Side-chain variants of a nanobody against a bacterial HMA domain

A binder at this site must cover aliphatic side chains and a proline while satisfying the glutamines, charged residues and loop backbone among them. Burying a polar group costs it its water, so shape and hydrogen bonding have to be solved together. The target is an HMA domain-containing protein from Pseudomonadota, possibly a single domain of it, and the binder is a 120-residue nanobody. All structures and outcomes here are computed predictions, and none is an experimental measurement.

Target sequence: MKIEILDIAGPITAEAAEAAGARLKALQGVQHVSFFDAPASLHARLEDIAPTRAELVAVLEQAGVRVEAPRHPHASGSCCGGCGS

Starting nanobody: QVQLQESGGGLVQAGGSLRLSCAASGSFSSILVDGWYRQAPGKQRELLASIFIGGRTAYADSVKDRFTISRDNAKNTVYLQINSLKPEDTAVYYCNSAIFDTGGPLASYWGQGTQVTVSS

Modelled complex:
Amino acid sequence: MKIEILDIAGPITAEAAEAAGARLKALQGVQHVSFFDAPASLHARLEDIAPTRAELVAVLEQAGVRVEAPRHPHASGSCCGGCGS
Amino acid sequence: QVQLQESGGGLVQAGGSLRLSCAASGSFSSILVDGWYRQAPGKQRELLASIFIGGRTAYADSVKDRFTISRDNAKNTVYLQINSLKPEDTAVYYCNSAIFDTGGPLASYWGQGTQVTVSS
């Protein structure tokens, strides 16, 4: 069991977020989807067999919901541009 | 209205094989993902295998060496080849499909189930 976090690009109404979550729940292996506001994100609880992040994103994009790049374990220590790493 | 019909179940001796079929019929725009579940008496329903629209397959660890999911897009039919059957594979097997309606919600559809019984 794991959680996939899908950060939504741009503003979304609660109604649109709920509809997007329902679309994800129709997919096999998606047990539950929660919407969080500020920043807007969908959190999907996934079984062992589940859609990949790319497949989840594709379903959301078909519904008109854009998703930002995934968060990584490195988010807390990000250093780019001038750091040389 | 979409209808899913399973077939191919039955009684088989341990070590045997069956090929389950699930044919989709009715009015729909596209099938996004097909999968097979099973439920034995007194147990929770278990997801066994999925095949996504792009062809990617995924299997439960318990069955990944013995079961193969495939799909014939021209016939809107998904198959589950189940090999090296064991008595613990005895269950009702269900197909489930997430089907995308044009301009509408993605909806989940279930077949009626087909009984697989494995004797020792």
């Amino acid at each position: 069991m794991k959680i996939e976090i899908l950060d939504i690009a741009g503003p979304i109404t609660a109604e649109a977020a709920e509809a997007a979550g329902a679309r994800l729940k129709a997919l096999q292996g998606v047990q539950h989807v929660s919407f969080f506001d500020a920043p807007a994100s969908l959190h999907a609880r996934l079984e062992d067999i589940a859609p990949t992040r790319a497949e989840l994103v594709a379903v959301l994009e078909q519904a008109g919901v854009r998703v930002e790049a995934p968060r990584h374990p490195h988010a807390s220590g990000s250093c780019c541009g001038g750091c040389g790493s | 209205q979409v209808q899913l019909q399973e077939s191919g179940g039955g009684l088989v001796q341990a070590g045997g094989s069956l090929r389950l079929s699930c044919a989709a019929s009715g009015s729909f725009s596209s099938i996004l993902v097909d999968g097979w579940y099973r439920q034995a008496p007194g147990k929770q329903r278990e997801l066994l295998a999925s095949i996504f629209i792009g062809g990617r397959t995924a299997y439960a660890d318990s069955v990944k060496d013995r079961f193969t999911i495939s799909r014939d897009n021209a016939k809107n039919t998904v198959y589950l080849q189940i090999n090296s059957l064991k008595p613990e594979d005895t269950a009702v097997y269900y197909c489930n499909s997430a089907i995308f309606d044009t301009g509408g919600p993605l909806a989940s559809y279930w077949g009626q189930g087909t009984q697989v019984t494995v004797s020792s």

Residues are numbered sequentially along each chain, without an antibody numbering scheme. At the start, the binder's Val33, Tyr37, Leu47 and Asn96 surround target Gln28. CDR2 meets the target stretch from Ile49 to Glu55, and CDR3 reaches target Arg23, Ala26 and Leu27. Each variant is made from the baseline, the best design so far, and compared with it. Mutations always refer to the binder.

(1) G35R+A98T+G104Q ranks worse. Originally, Gly35 in CDR1 grazes target Gln28, while in CDR3 Ala98 skims target Ala26 and Leu27 and the Gly104 backbone hydrogen-bonds to target Arg23. The variant cannot be placed reliably on the target. All three side chains grow, so crowding is plausible, but no single mutation can be blamed.

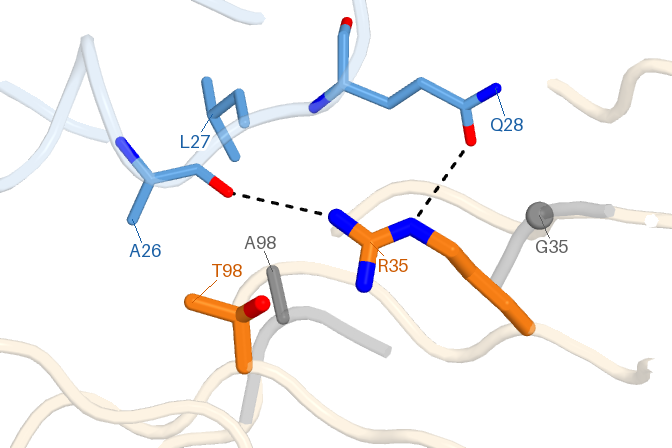
G35R and A98T near target Ala26, Leu27 and Gln28, with old side chains in gray, new ones in orange and target residues in blue. In every panel, a dashed line is a polar contact in that particular model; the description keeps to bonds found in a majority of the models.

(2) V33S gives a large predicted gain and becomes the baseline. Valine in CDR1 merely rests against target Gln28, whereas serine hydrogen-bonds to it. In CDR2, Phe52 gains contact with target Gln28 and Ile49, and Ile53 with target Glu55. A small hydroxyl side chain probably suits the glutamine better than a branched hydrocarbon and lets CDR2 settle closer.

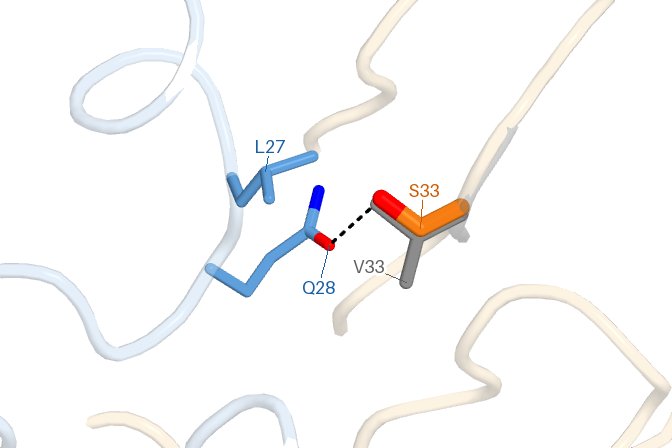
V33S with target Leu27 and Gln28.

(3) G35A is predicted to bind more weakly. Alanine presses against target Gln28, which glycine only brushed, but the binder's Tyr37, Leu47 and Phe52 all lose contact with that glutamine. Even a methyl group appears to displace it from its other partners.

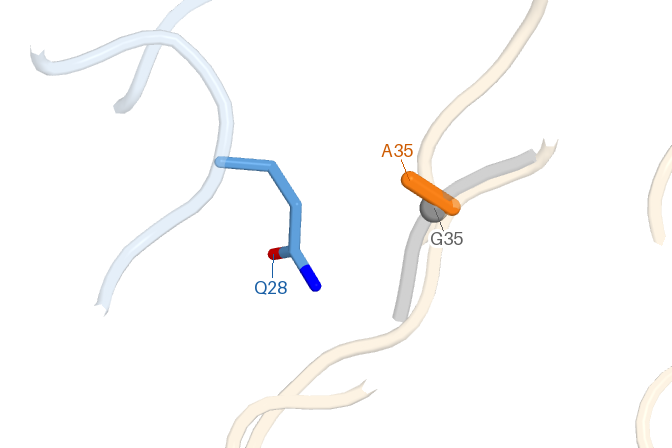
G35A with target Gln28.

(4) D34T+P105A is predicted to be advantageous and is carried forward. Position 34 in CDR1 stays at the fringe of target Gln28, and position 105 in CDR3 gives up a faint contact with target Arg23. Elsewhere, binder Ser50 gains a hydrogen bond to target Gln28 and the Gly104 backbone gains one to target Arg23, while Phe52 leaves the glutamine. The benefit seems indirect, perhaps a loop adjustment after removing a charge or a rigid proline.

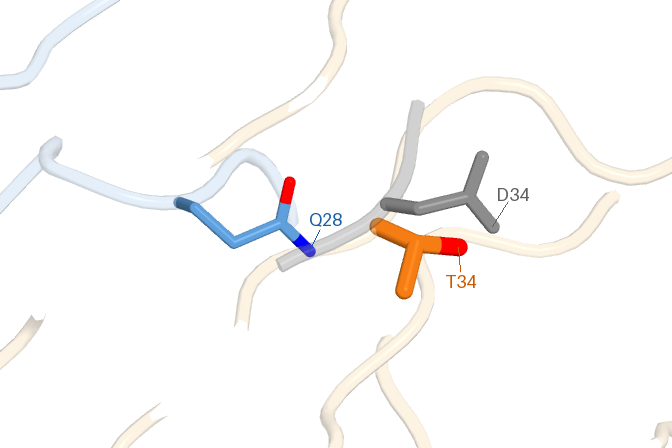
D34T with target Gln28.

(5) S33Q+A107V brings a large predicted loss. Gln33 lies against target Gln28 and hydrogen-bonds to its backbone, while Val107 in CDR3 loses alanine's slight contact with target Ala26. The binder's Gly35 backbone gains a bond to target Gln28, but Phe52 parts from target Ile49 and Ala50. The longer residue at 33 may push CDR2 away, although it is not tested alone.

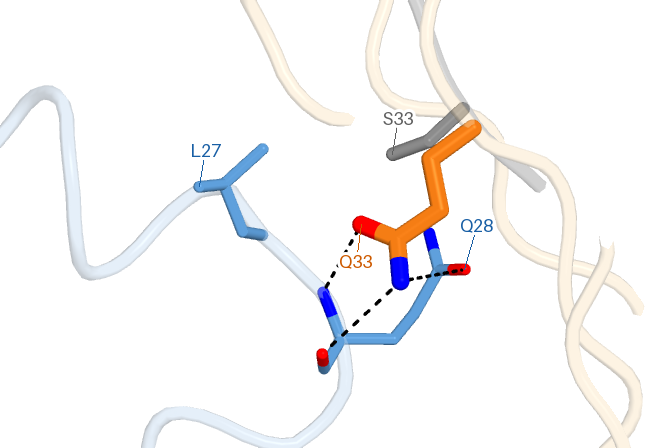
S33Q with target Leu27 and Gln28.

(6) S33Y+T34E+F52T ranks far worse. No dependable binding arrangement emerges, so the new contacts are unknown. The variant replaces the serine bonded to target Gln28, puts a charge next door, and removes the ring covering target Ile49, Ala50, Pro51 and Glu55. Any of these could contribute.

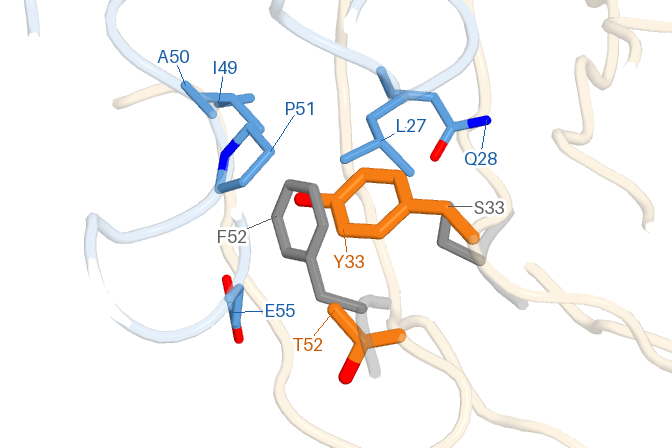
F52T and S33Y laid onto the earlier design's pose, with target Leu27, Gln28, Ile49, Ala50, Pro51 and Glu55.

(7) A107L is predicted to be tolerated, with essentially no change, and the baseline stands. Leucine, like alanine, only skims target Ala26. Room for a larger residue here suggests, without proving, that S33Q was the main problem in variant 5.

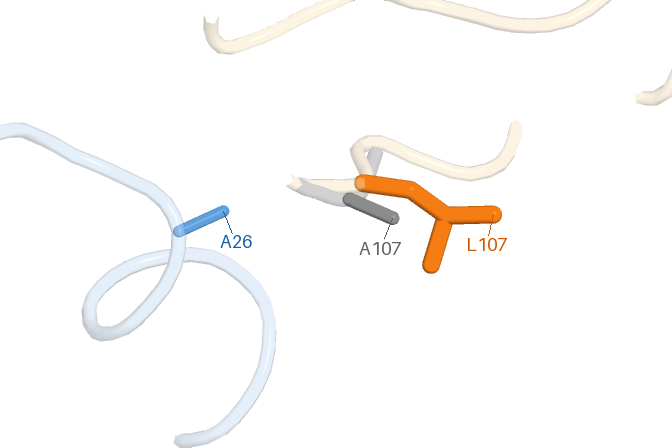
A107L with target Ala26.

(8) Y59N+G104S is predicted to diminish binding. Position 59 in CDR2 remains marginal to target Ile49, and Ser104 keeps the backbone bond to target Arg23. Binder Ser50, however, loses its bond to target Gln28. Losing an aromatic ring or glycine's flexibility could shift the loops, but the two effects are not separated.

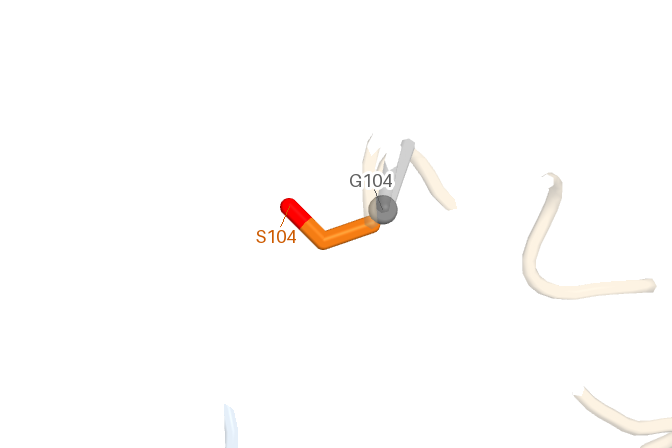
G104S, with no target residue close enough to be drawn.

(9) T34R+F100W gives a predicted loss. Arg34 stays peripheral to target Gln28. In CDR3, tryptophan keeps phenylalanine's contact with target Gln62 and adds target Arg23, and Ala98 reaches target Leu27. Meanwhile the binder's Asn96 backbone loses its hydrogen bond to target Gln28, which may outweigh the added surface.

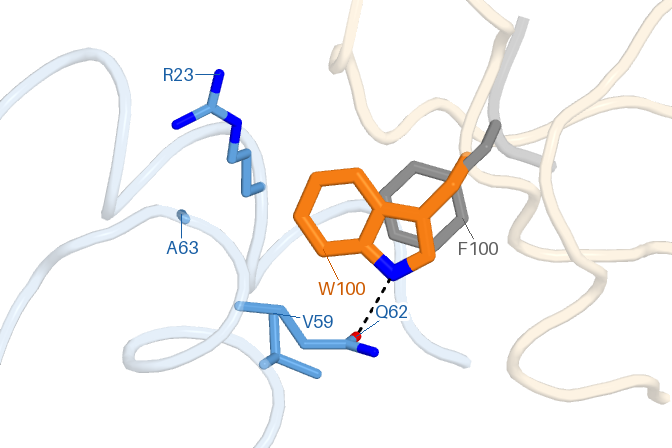
F100W with target Arg23, Val59, Gln62 and Ala63.

(10) T102R ranks about level with the baseline and is not kept. Neither residue at this CDR3 position makes lasting contact with the target, so the new charge presumably faces solvent.

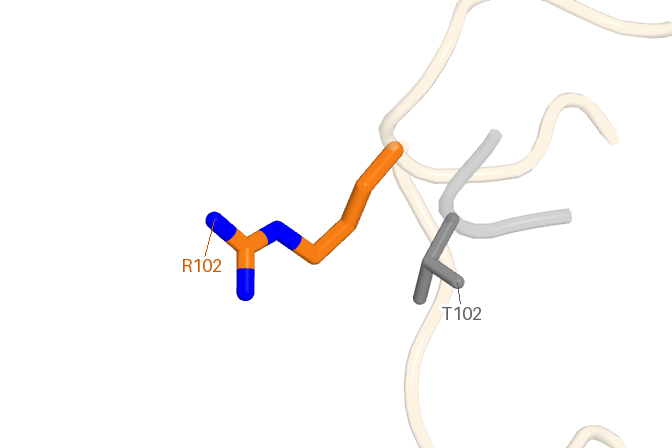
T102R, with no target residue near enough to be drawn.

(11) G35S+F100Y is predicted to be severely damaging. Tyr100 hydrogen-bonds to target Gln62, where phenylalanine simply lay against it. Ser35 moves into contact with target Gln28, which loses both its contact with binder Leu47 and its bond to Ser50. The resemblance to G35A suggests crowding at position 35, though the tyrosine may also contribute.

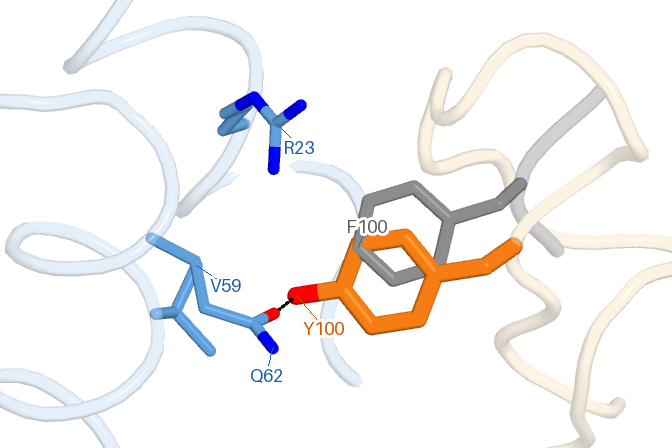
F100Y with target Arg23, Val59 and Gln62.

(12) Y59W is predicted to bind more weakly. Both rings make only glancing contact with target Ile49, and the contacts offer no explanation for the loss.

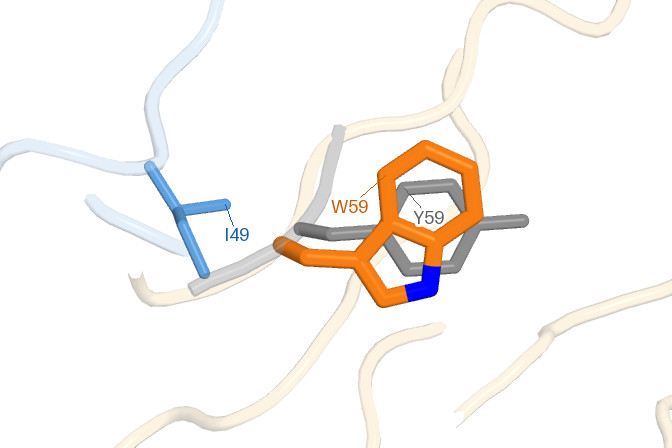
Y59W with target Ile49.

(13) I53M+N96T+S97N ranks worse. Met53 meets target Glu55 as isoleucine did, and position 97 in CDR3 stays marginal to target Gln28. Thr96 retains the backbone bond to that glutamine but lacks asparagine's side-chain bond. Binder Tyr37 also loses the glutamine, while Ala98 gains target Leu27. The missing amide is a plausible cause.

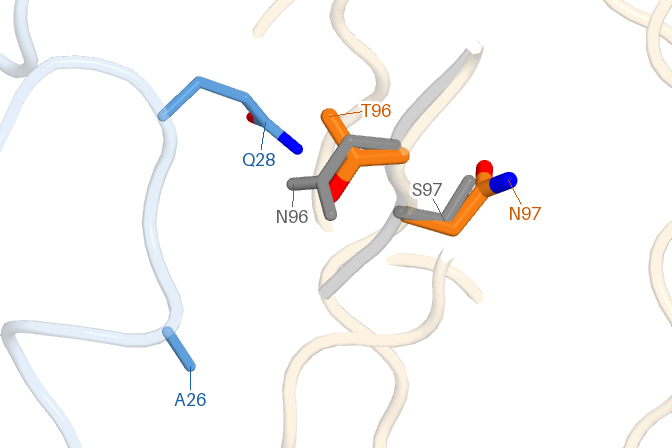
N96T and S97N with target Ala26 and Gln28.

(14) S50G+I53M+Y59F is predicted to boost binding and becomes the baseline. Gly50 gives up serine's bond to target Gln28 and just brushes target Ile49, as does position 59 before and after. Met53 extends along the target helix, touching Ala58 as well as Glu55. That reach may help, but I53M also appeared in the preceding loss, and credit belongs to the set. The Ser50 bond is evidently dispensable in this combination, so its loss need not explain variants 8 and 11.

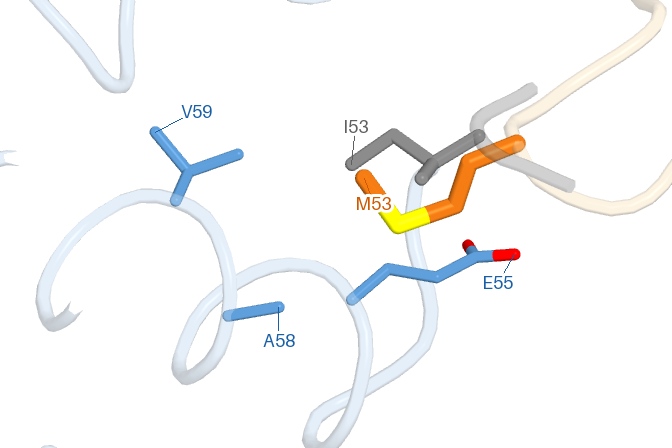
I53M with target Glu55, Ala58 and Val59.

(15) F52I+R56K+F59N ranks far worse. The complex is too uncertain to assign contacts. In the baseline, Phe52 spans target Ile49 to Pro51 and Glu55, and Phe59 grazes target Ile49. Arg56 forms a salt bridge with target Glu55, bonds to the target Ala50 backbone and leans on target Thr52. Lysine keeps the charge but may not bridge these partners as a guanidinium does, and isoleucine lacks the flat ring.

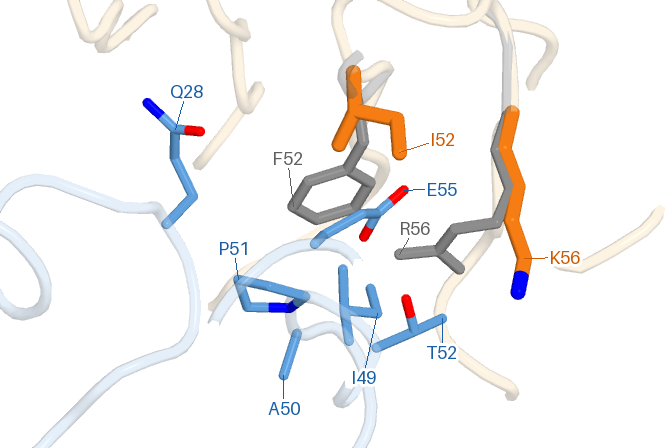
F52I and R56K laid onto the earlier design's pose, with target Gln28, Ile49, Ala50, Pro51, Thr52 and Glu55.

(16) S33R+T34N+A107V produces a large predicted loss. Again no trustworthy arrangement is found. Thr34 and Ala107 had only slight contacts, with target Gln28 and Ala26 respectively, so suspicion falls on the long arginine replacing the serine bonded to that glutamine.

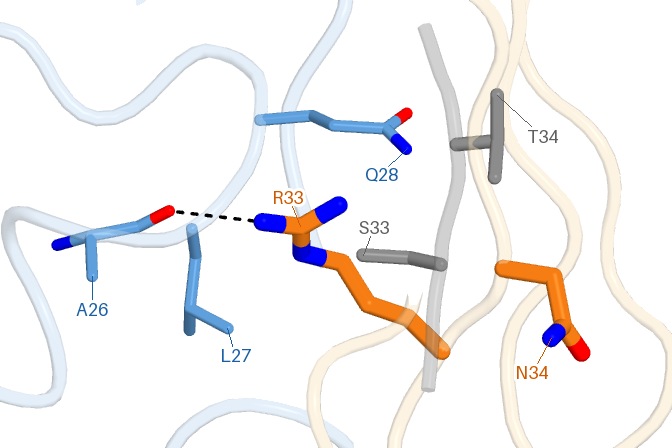
S33R and T34N with target Ala26, Leu27 and Gln28.

(17) A58E+S108M is predicted to diminish binding. Binder Glu58 in CDR2 keeps alanine's contact with target Ile49 and adds a bond to the target Ala50 backbone. Met108 in CDR3 extends from target Ala26 to Leu27 and Gln28, and the Ser33 backbone gains a bond to that glutamine. These additions do not explain the loss; one possibility is the cost of burying a carboxylate beside an isoleucine.

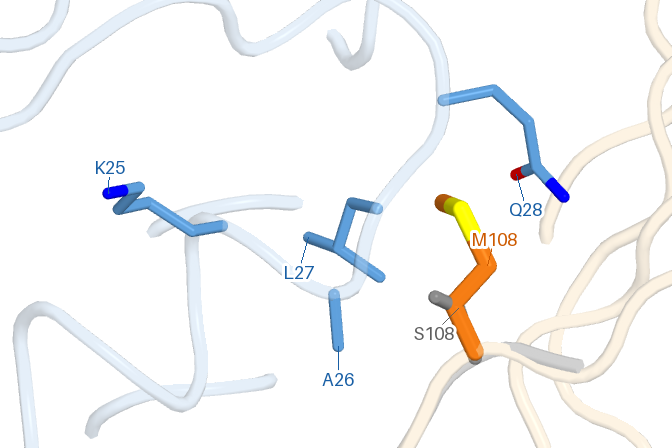
S108M with target Lys25, Ala26, Leu27 and Gln28.

(18) M53H leaves predicted binding about unchanged and is not adopted. Histidine loses methionine's contact with target Ala58 and only grazes target Glu55. Methionine's reach therefore seems to matter little, weakening it as an explanation for variant 14.

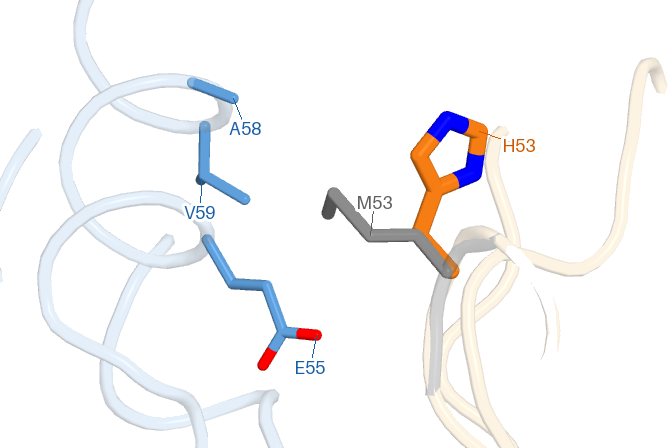
M53H with target Glu55, Ala58 and Val59.

(19) S33M+N96V+L106Y is predicted to bind far more weakly. Met33 and Val96 touch target Gln28 but lose the hydrogen bonds their predecessors made. Tyr106 in CDR3 keeps leucine's contact with target Arg23 but not Ala26. Binder Phe52 loses target Ile49 and Gly104 loses its bond to target Arg23, while Leu32 and Ala98 gain target Leu27. Nonpolar contact seems a poor substitute for hydrogen bonding around the glutamine.

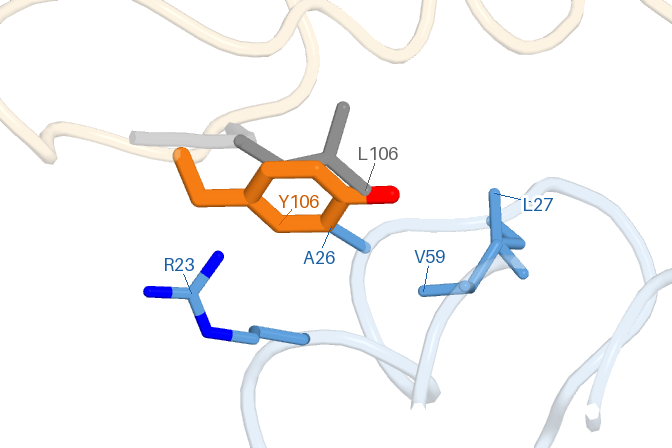
L106Y with target Arg23, Ala26, Leu27 and Val59.

The best design is variant 14, carrying V33S+D34T+S50G+I53M+Y59F+P105A. It ranks far better than the start, and its interface is predicted with confidence.

Final nanobody: QVQLQESGGGLVQAGGSLRLSCAASGSFSSILSTGWYRQAPGKQRELLAGIFMGGRTAFADSVKDRFTISRDNAKNTVYLQINSLKPEDTAVYYCNSAIFDTGGALASYWGQGTQVTVSS

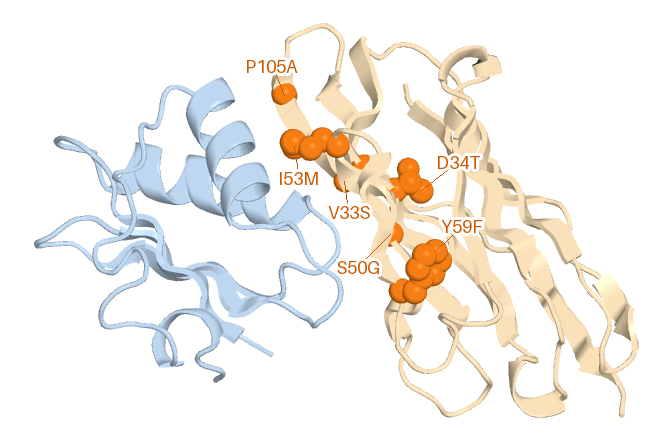
The final complex, with the target in pale blue, the binder in pale orange and side chains that differ from the start as orange spheres.

The predictions favor a close, partly polar enclosure for target Gln28. The binder's Ser33 and Asn96 supply hydrogen bonds, Tyr37 and Leu47 form the walls, and Gly35 leaves room. Single mutations support serine over valine at 33 and glycine over alanine at 35; the case for Asn96 rests on combined changes.

Against the target stretch from Ile49 to Glu55, the predictions favor keeping the binder's aromatic Phe52, Arg56 for the salt bridge and backbone bond, and a small Ala58, though none is tested alone. In CDR3, Phe100 meets target Gln62, the Gly104 backbone bonds to target Arg23, Leu106 covers target Arg23 and Ala26, and Ser108 adjoins target Ala26. Binder positions 53, 102 and 107 each tolerate a substitution. The changes to avoid, on these predictions, are bulk at 33 or 35, tryptophan at 59, and added contact that comes at the expense of the Ser33 and Asn96 bonds to target Gln28.